Designing an antibody Fv against Escherichia coli acyl carrier protein

This site on E. coli acyl carrier protein poses a problem of mixed chemistry. Its helices and an adjoining loop place carboxylates and a few basic groups beside exposed hydrophobic side chains, so a binder must cover nonpolar surface without burying charges that have no partner.

Target sequence: MVNREIVMDYILSCLQDLVENGVEIKPDSDLVNDLGLESIKVMVLLMMLEDRFDISIPINILLDVKTPAQLMETLLPWLENK

Starting Fv: VH: QVQLQESGPGLVAPSQSLSITCTVSGFPLIILAVNWVRQPPGKGLEWLGMISFEGKTGYNSALKSRLSISKDNSKSQVFLKMNSLHTDDTARYYCARQVAGALDYWGQGTTLTVSS VL: DIVLTQSPASLSASVGETVTITCRASGNINKRLAWYQQKQGKSPQLLVYSASNLGDGVPSRFSGSGSGTQYSLKINSLQPEDFGSYYCQHLNNSSGTFGGGTKLEIK

The two are predicted to dock like this:
């Protein structure tokens, strides 16, 4: 069973490796506009999460995801329902 | 499972160069960074440098002029080179995987002795 | 460059005691701090990432806290297997540094 807080904390911690030094990372930060993530870094973030949780995430779920909180919400069904 | 394994020469003379290879398995180098850390006998951990998933490098500023880190993604190998060795470079050398701002898996390390 | 000052350098304690190790950064590191345990002759193992998140499989008697420049690792109800060395580390996208270490010994 995966805790929502654990998933959120992991996403935020992974973003530390992808976001430019000195940029504040919050659950409601816009991945592109606030955090400066290009498409390739978003793909790397997804791969980090797939590796950590041993799941496969369809790329199309990223179309509507703009924030870490939205990413967490989108991932939860994949983590809990499997 | 995730594994990292260092391979190096063991014994090297002063003023020569060190080359150590870190072979990784259980994760691709195109998504995760690898760091190098050393530990002199009886002393603490010293960060040497890192190579990002993109291939960008960062180095310990005190050692930067002597260090070079590179990788081969297809062979799952990361390389540490250090020039102009001193006896003070005698240490155990580790490679470690970076995830979430931390080093979650470490190799067993390989010992380098710098002695004439 | 960030410098981490870890204290104490050594500590003696008995099984069942609670101990706290501190790590002070020379500048604000925004909770980008990890803690590692190293038993003699072994590779370091991750205990805490991002200041307060336990690594996978780490016992709940370990806890990390702190923000800004001040950070702590607390070990509640010390067990025999907890004796060894502890290191804090700051790591960002281009640099890293370790604290000087704390050796935790049986009293």

All structures and binding outcomes here are computed, not measured. Binder residues carry the prefix VH or VL, and those without a prefix belong to the target. Numbering is sequential along each chain, not by an antibody scheme. Each mutant is compared with its parent, the best design so far.

1. The complex bearing VH E54D and VL N92S is predicted to be looser than the parent's. The shorter VH aspartate gives up a marginal contact with K41, and the serine only grazes N21, against which the asparagine rested. The backbone of VL N93 also loses its hydrogen bond to N21. A weaker hold on this loop may outweigh a new salt bridge between VL D56 and R52. Neither mutation is kept.

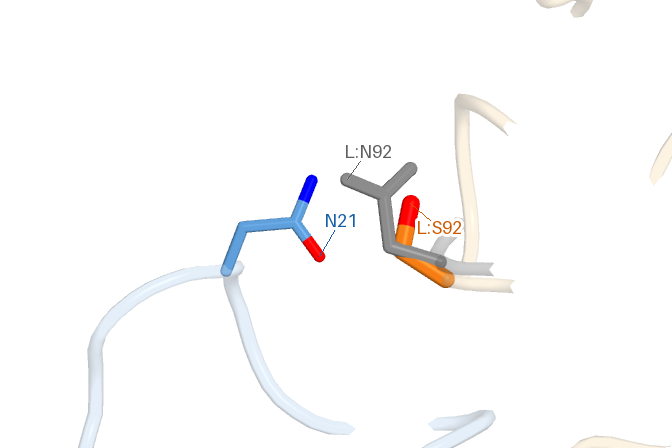
VL N92S beside N21, with the old side chain gray, the new one orange and the target blue. Throughout, dashed lines are the polar contacts of just the one model drawn; the text follows the consensus of the predictions, so the two can differ.

2. With VH V99E and VL N53L, the binder is predicted to bind no differently. The glutamate preserves the valine's packing against Y10 and adds a hydrogen bond to it, while the leucine lies against D9 as the asparagine did. VL D56 again pairs with R52. The new polar contacts may only repay the cost of shedding water, and the parent stays.

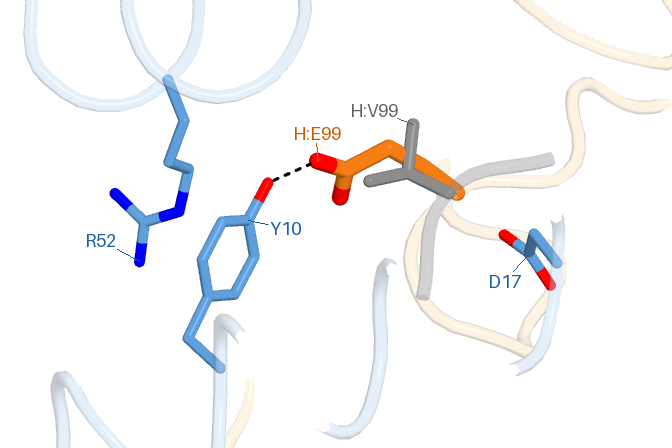
VH V99E with Y10, D17 and R52.

3. Carrying VH G101Q and VL Y49P, the binder is severely impaired in predicted binding. In the parent, the glycine backbone hydrogen-bonds to D17 and the tyrosine covers Y10 and S13. The mutant cannot be placed reliably, so its contacts are unknown. Glutamine might crowd CDR-H3, while proline removes an aromatic surface and could distort the framework. Both are dropped.

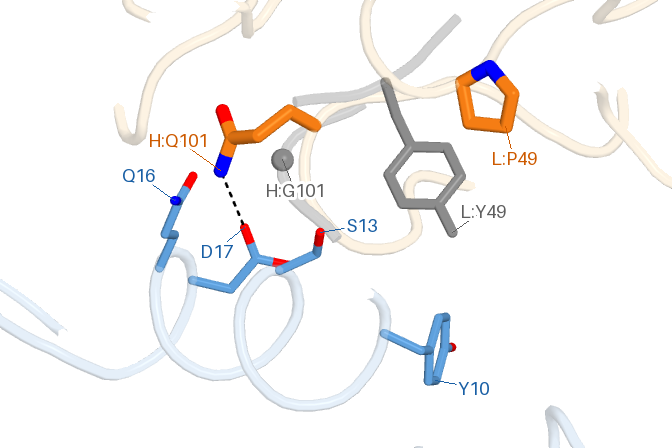
VH G101Q and VL Y49P with Y10, S13, Q16 and D17.

4. The mutant with VL N53D and VL N93R looks like a step backward in the predictions. The aspartate stays against D9 but now sets one negative charge beside another. The arginine touches D17 and L18 and trades a hydrogen bond to the V19 backbone for one to the D17 backbone, yet comes close to the positive K41. Either repulsion could explain the result, and the parent stands.

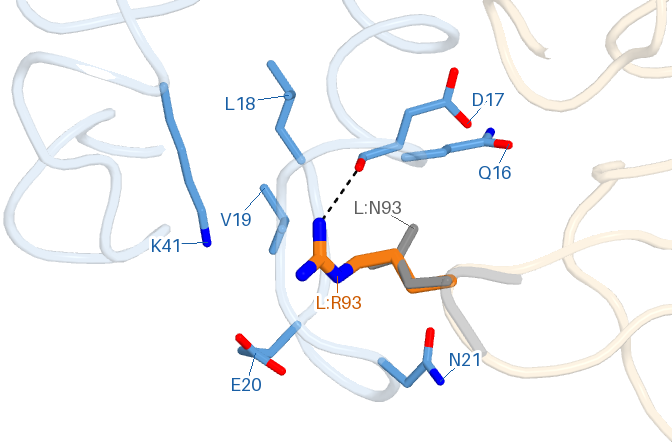
VL N93R with the stretch from Q16 to N21, and K41.

5. VL S50T appears to have essentially no effect on predicted binding. Serine hydrogen-bonds to S13 and Q16, whereas threonine keeps only the bond to S13. This suggests that the link to Q16 from this position is worth little. Serine is retained.

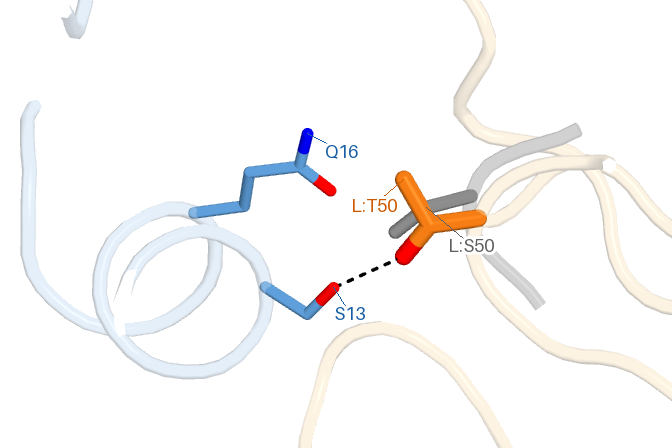
VL S50T with S13 and Q16.

6. The complex bearing VH Q98N is expected to be looser than the parent's. Glutamine lies against D17 and hydrogen-bonds to it, but asparagine, a methylene shorter, makes no lasting contact. Reach probably matters here, since the mutant falls behind even though VH E54 gains a salt bridge to K41 and VL R32 gains bonds to Q16 and D17. Glutamine stays.

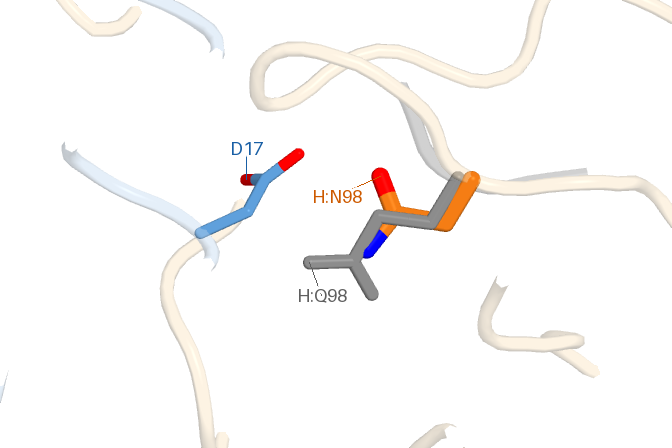
VH Q98N with D17.

7. VL Y49W is predicted to make the binder hold the target better. The tyrosine at this framework position meets Y10 and S13, while the larger indole spreads across I6, D9 and Y10. Salt bridges form from VH E54 to K41 and from VL R32 to D17. VL N53 exchanges packing against D9 for a hydrogen bond, and VL S50 loses its bond to S13. Broader coverage of the helix plausibly drives the gain, helped by these shifts. This mutant becomes the parent.

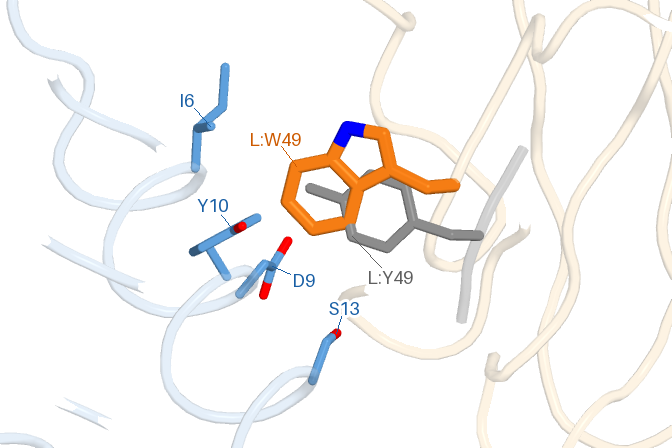
VL Y49W with I6, D9, Y10 and S13.

8. Carrying VL R32A and VL S50P, the binder is greatly weakened in modelled binding. Alanine removes a side chain that rested on Q16 and paired with D17, and proline replaces a serine that only brushed S13. No dependable structure of the complex emerges, so the lost salt bridge and strain in CDR-L2 are only possible causes. Neither mutation goes forward.

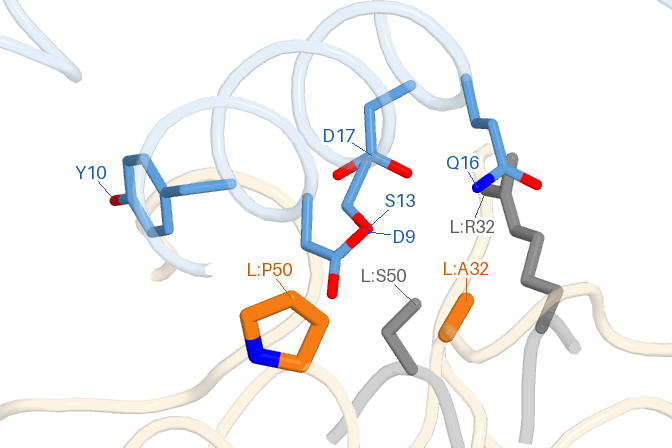
VL R32A and VL S50P with D9, Y10, S13, Q16 and D17.

9. The VL R32K mutant looks like a setback in computed binding. Lysine stays against Q16 and adds a hydrogen bond to it, but lacks arginine's salt bridge to D17. That loss may be the cost, and it suggests that conserving a charge does not conserve its placement. The parent is unchanged.

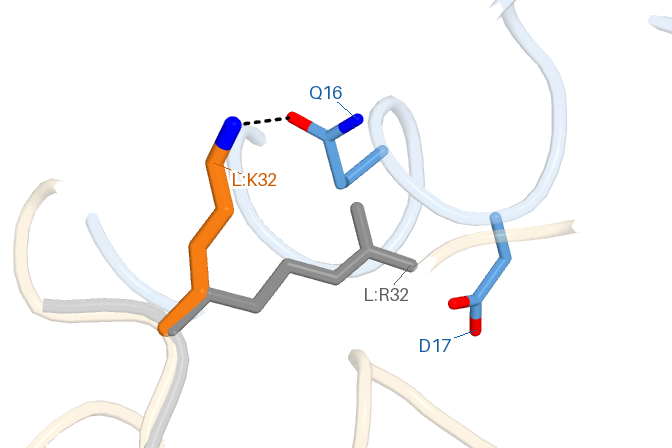
VL R32K with Q16 and D17.

10. Together, VL R32A and VL N53K appear to impair predicted binding. The lysine replaces a hydrogen bond to D9 with a salt bridge and packing, which suits that acid. However, the alanine leaves Q16 and D17, and the VL N93 backbone releases N21. These losses probably outweigh anything the lysine adds, and both mutations are discarded.

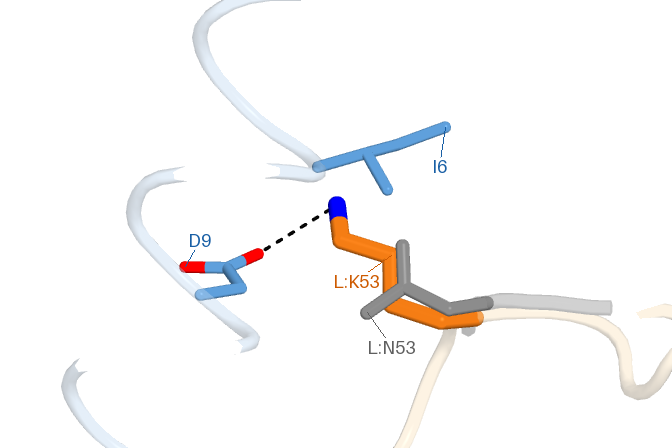
VL N53K with I6 and D9.

11. The complex bearing VH L32F and VL R32Q is predicted to be tighter than the parent's. Phenylalanine keeps leucine's contact with M48 and extends to D51. Glutamine gives up the D17 salt bridge but stays against Q16 and hydrogen-bonds to it, while VH V99 slips off Y10. Lysine made similar contacts in mutant 9 and fared worse, which hints at a benefit from the ring, though neither mutation is tested alone. Both enter the parent.

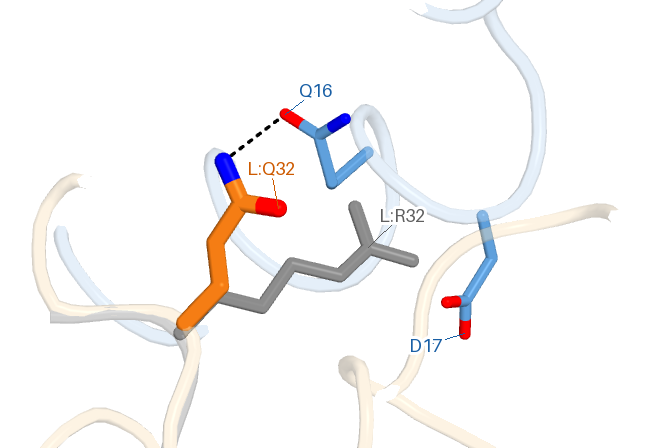
VL R32Q with Q16 and D17.

12. VH Q98H leaves the binder's predicted affinity about where it was. Histidine preserves the hydrogen bond to D17 without glutamine's packing, and VL N92 loses a hydrogen bond to N21. Set beside the asparagine result, this suggests that reaching D17 with a polar group is what counts. The parent keeps glutamine.

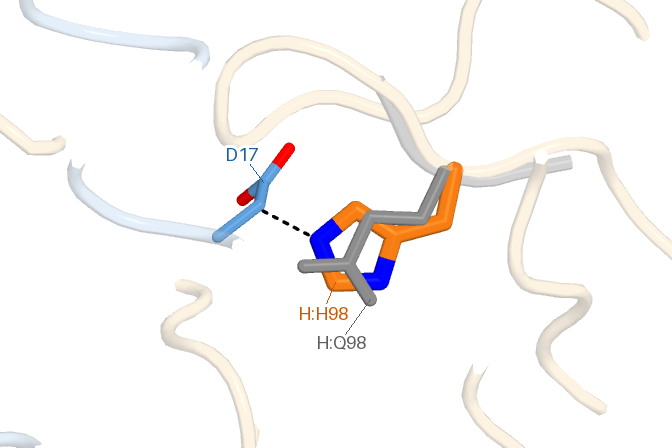
VH Q98H with D17.

13. Carrying VH G101A and VL N53D, the binder is sharply impaired in computed binding. The glycine's backbone bond to D17 and the asparagine's bond to D9 disappear, neither replacement holds a stable contact, and VH I31 leaves V44. The added methyl may disturb CDR-H3, and D9 may repel the aspartate, but the effects cannot be separated. Both are rejected.

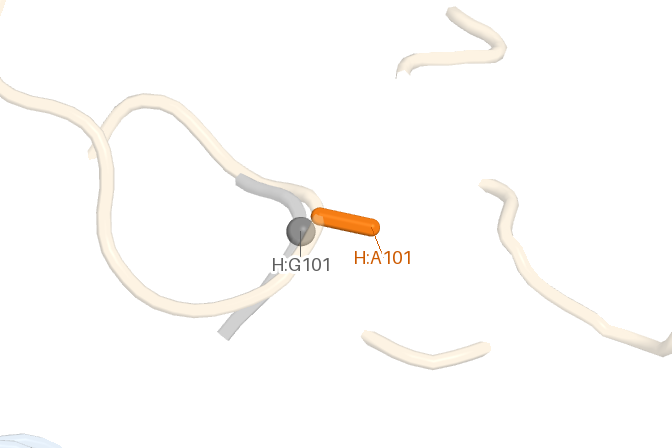
VH G101A, with the old binder laid onto the new pose and no target residue near enough to draw.

14. The VL N93S mutant looks like a wash in the predictions. Serine retains the contact with D17 and the hydrogen bond to the V19 backbone, loses the bond to N21, and gains a backbone-to-backbone bond with Q16. Elsewhere, VL Q32 picks up S13 and VL N92 picks up Q16, while VH I31, VH F32 and VL D56 let go of V44, M48 and R52, respectively. Gains and losses seem to cancel, and the parent stays.

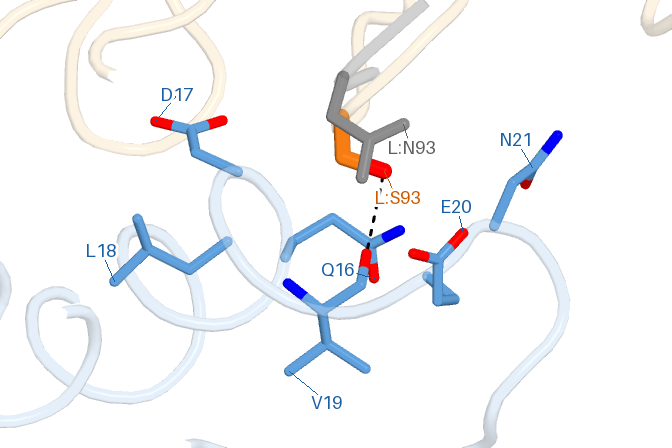
VL N93S with the stretch from Q16 to N21.

15. Together, VH E54D and VL N53R appear to improve predicted binding. Where asparagine hydrogen-bonded to D9, arginine forms a salt bridge and also lies along E5 and I6. The shorter VH aspartate loses the salt bridge to K41, and VL N92 loses its hydrogen bond to N21. The contacts point to arginine as the likelier source of the gain, although no mutant isolates it. Both are kept.

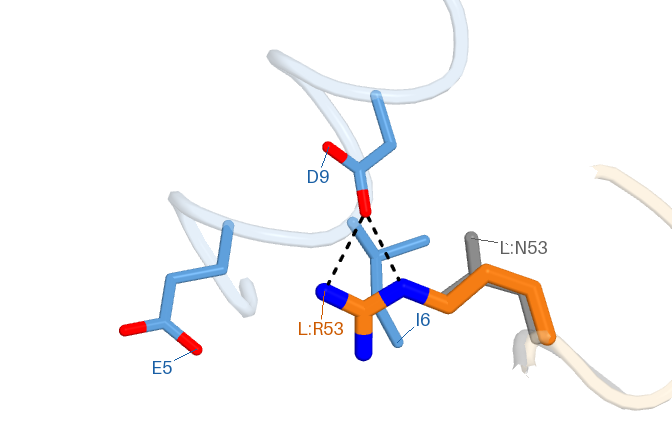
VL N53R with E5, I6 and D9.

Mutant 15 is the best design overall, combining VH L32F and VH E54D with VL R32Q, VL Y49W and VL N53R. It is predicted to bind far better than the starting Fv, and its interface is modelled with confidence.

Final Fv: VH: QVQLQESGPGLVAPSQSLSITCTVSGFPLIIFAVNWVRQPPGKGLEWLGMISFDGKTGYNSALKSRLSISKDNSKSQVFLKMNSLHTDDTARYYCARQVAGALDYWGQGTTLTVSS VL: DIVLTQSPASLSASVGETVTITCRASGNINKQLAWYQQKQGKSPQLLVWSASRLGDGVPSRFSGSGSGTQYSLKINSLQPEDFGSYYCQHLNNSSGTFGGGTKLEIK

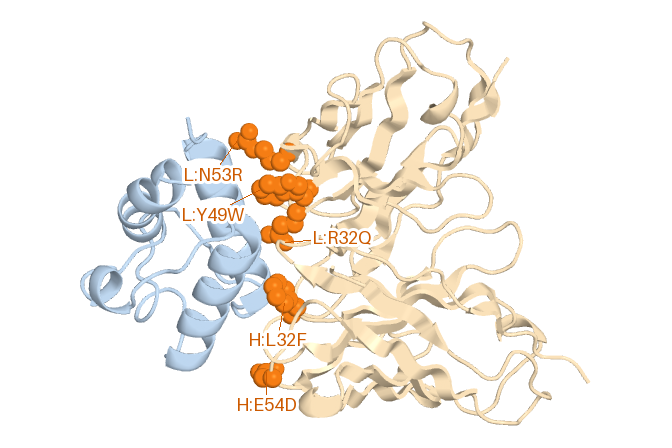
The final complex, with the target pale blue, the binder pale orange and side chains that differ from the start as orange spheres.

Along the helix from E5 to S13, the predictions favor a broad aromatic side chain, VL W49, the only mutation shown to help on its own. Beside it they favor a long positive side chain facing D9, as in VL R53, although lysine there does not rescue a mutant that also carries VL R32A. At D17 they favor a polar side chain with the reach of VH Q98 or histidine, plus backbone hydrogen bonds from VH A100 and VH G101.

In the favored design, the nonpolar VH I31, VH F32 and VH F53 cover the patch of L18, V44, M47 and M48, with salt bridges from VH R97 to D51 and VL D56 to R52 nearby. Neutral polar groups serve the remaining edge: VL Q32 at Q16, and VL N92, VL N93 and VL S94 along the V19 to N21 loop.

The predictions disfavor shortening VH Q98 to asparagine or exchanging VL R32 for lysine. On the weaker evidence of paired mutations, they also argue against an acid facing D9, an arginine near K41, alanine in place of VL R32, any enlargement of VH G101, and proline at VL positions 49 or 50.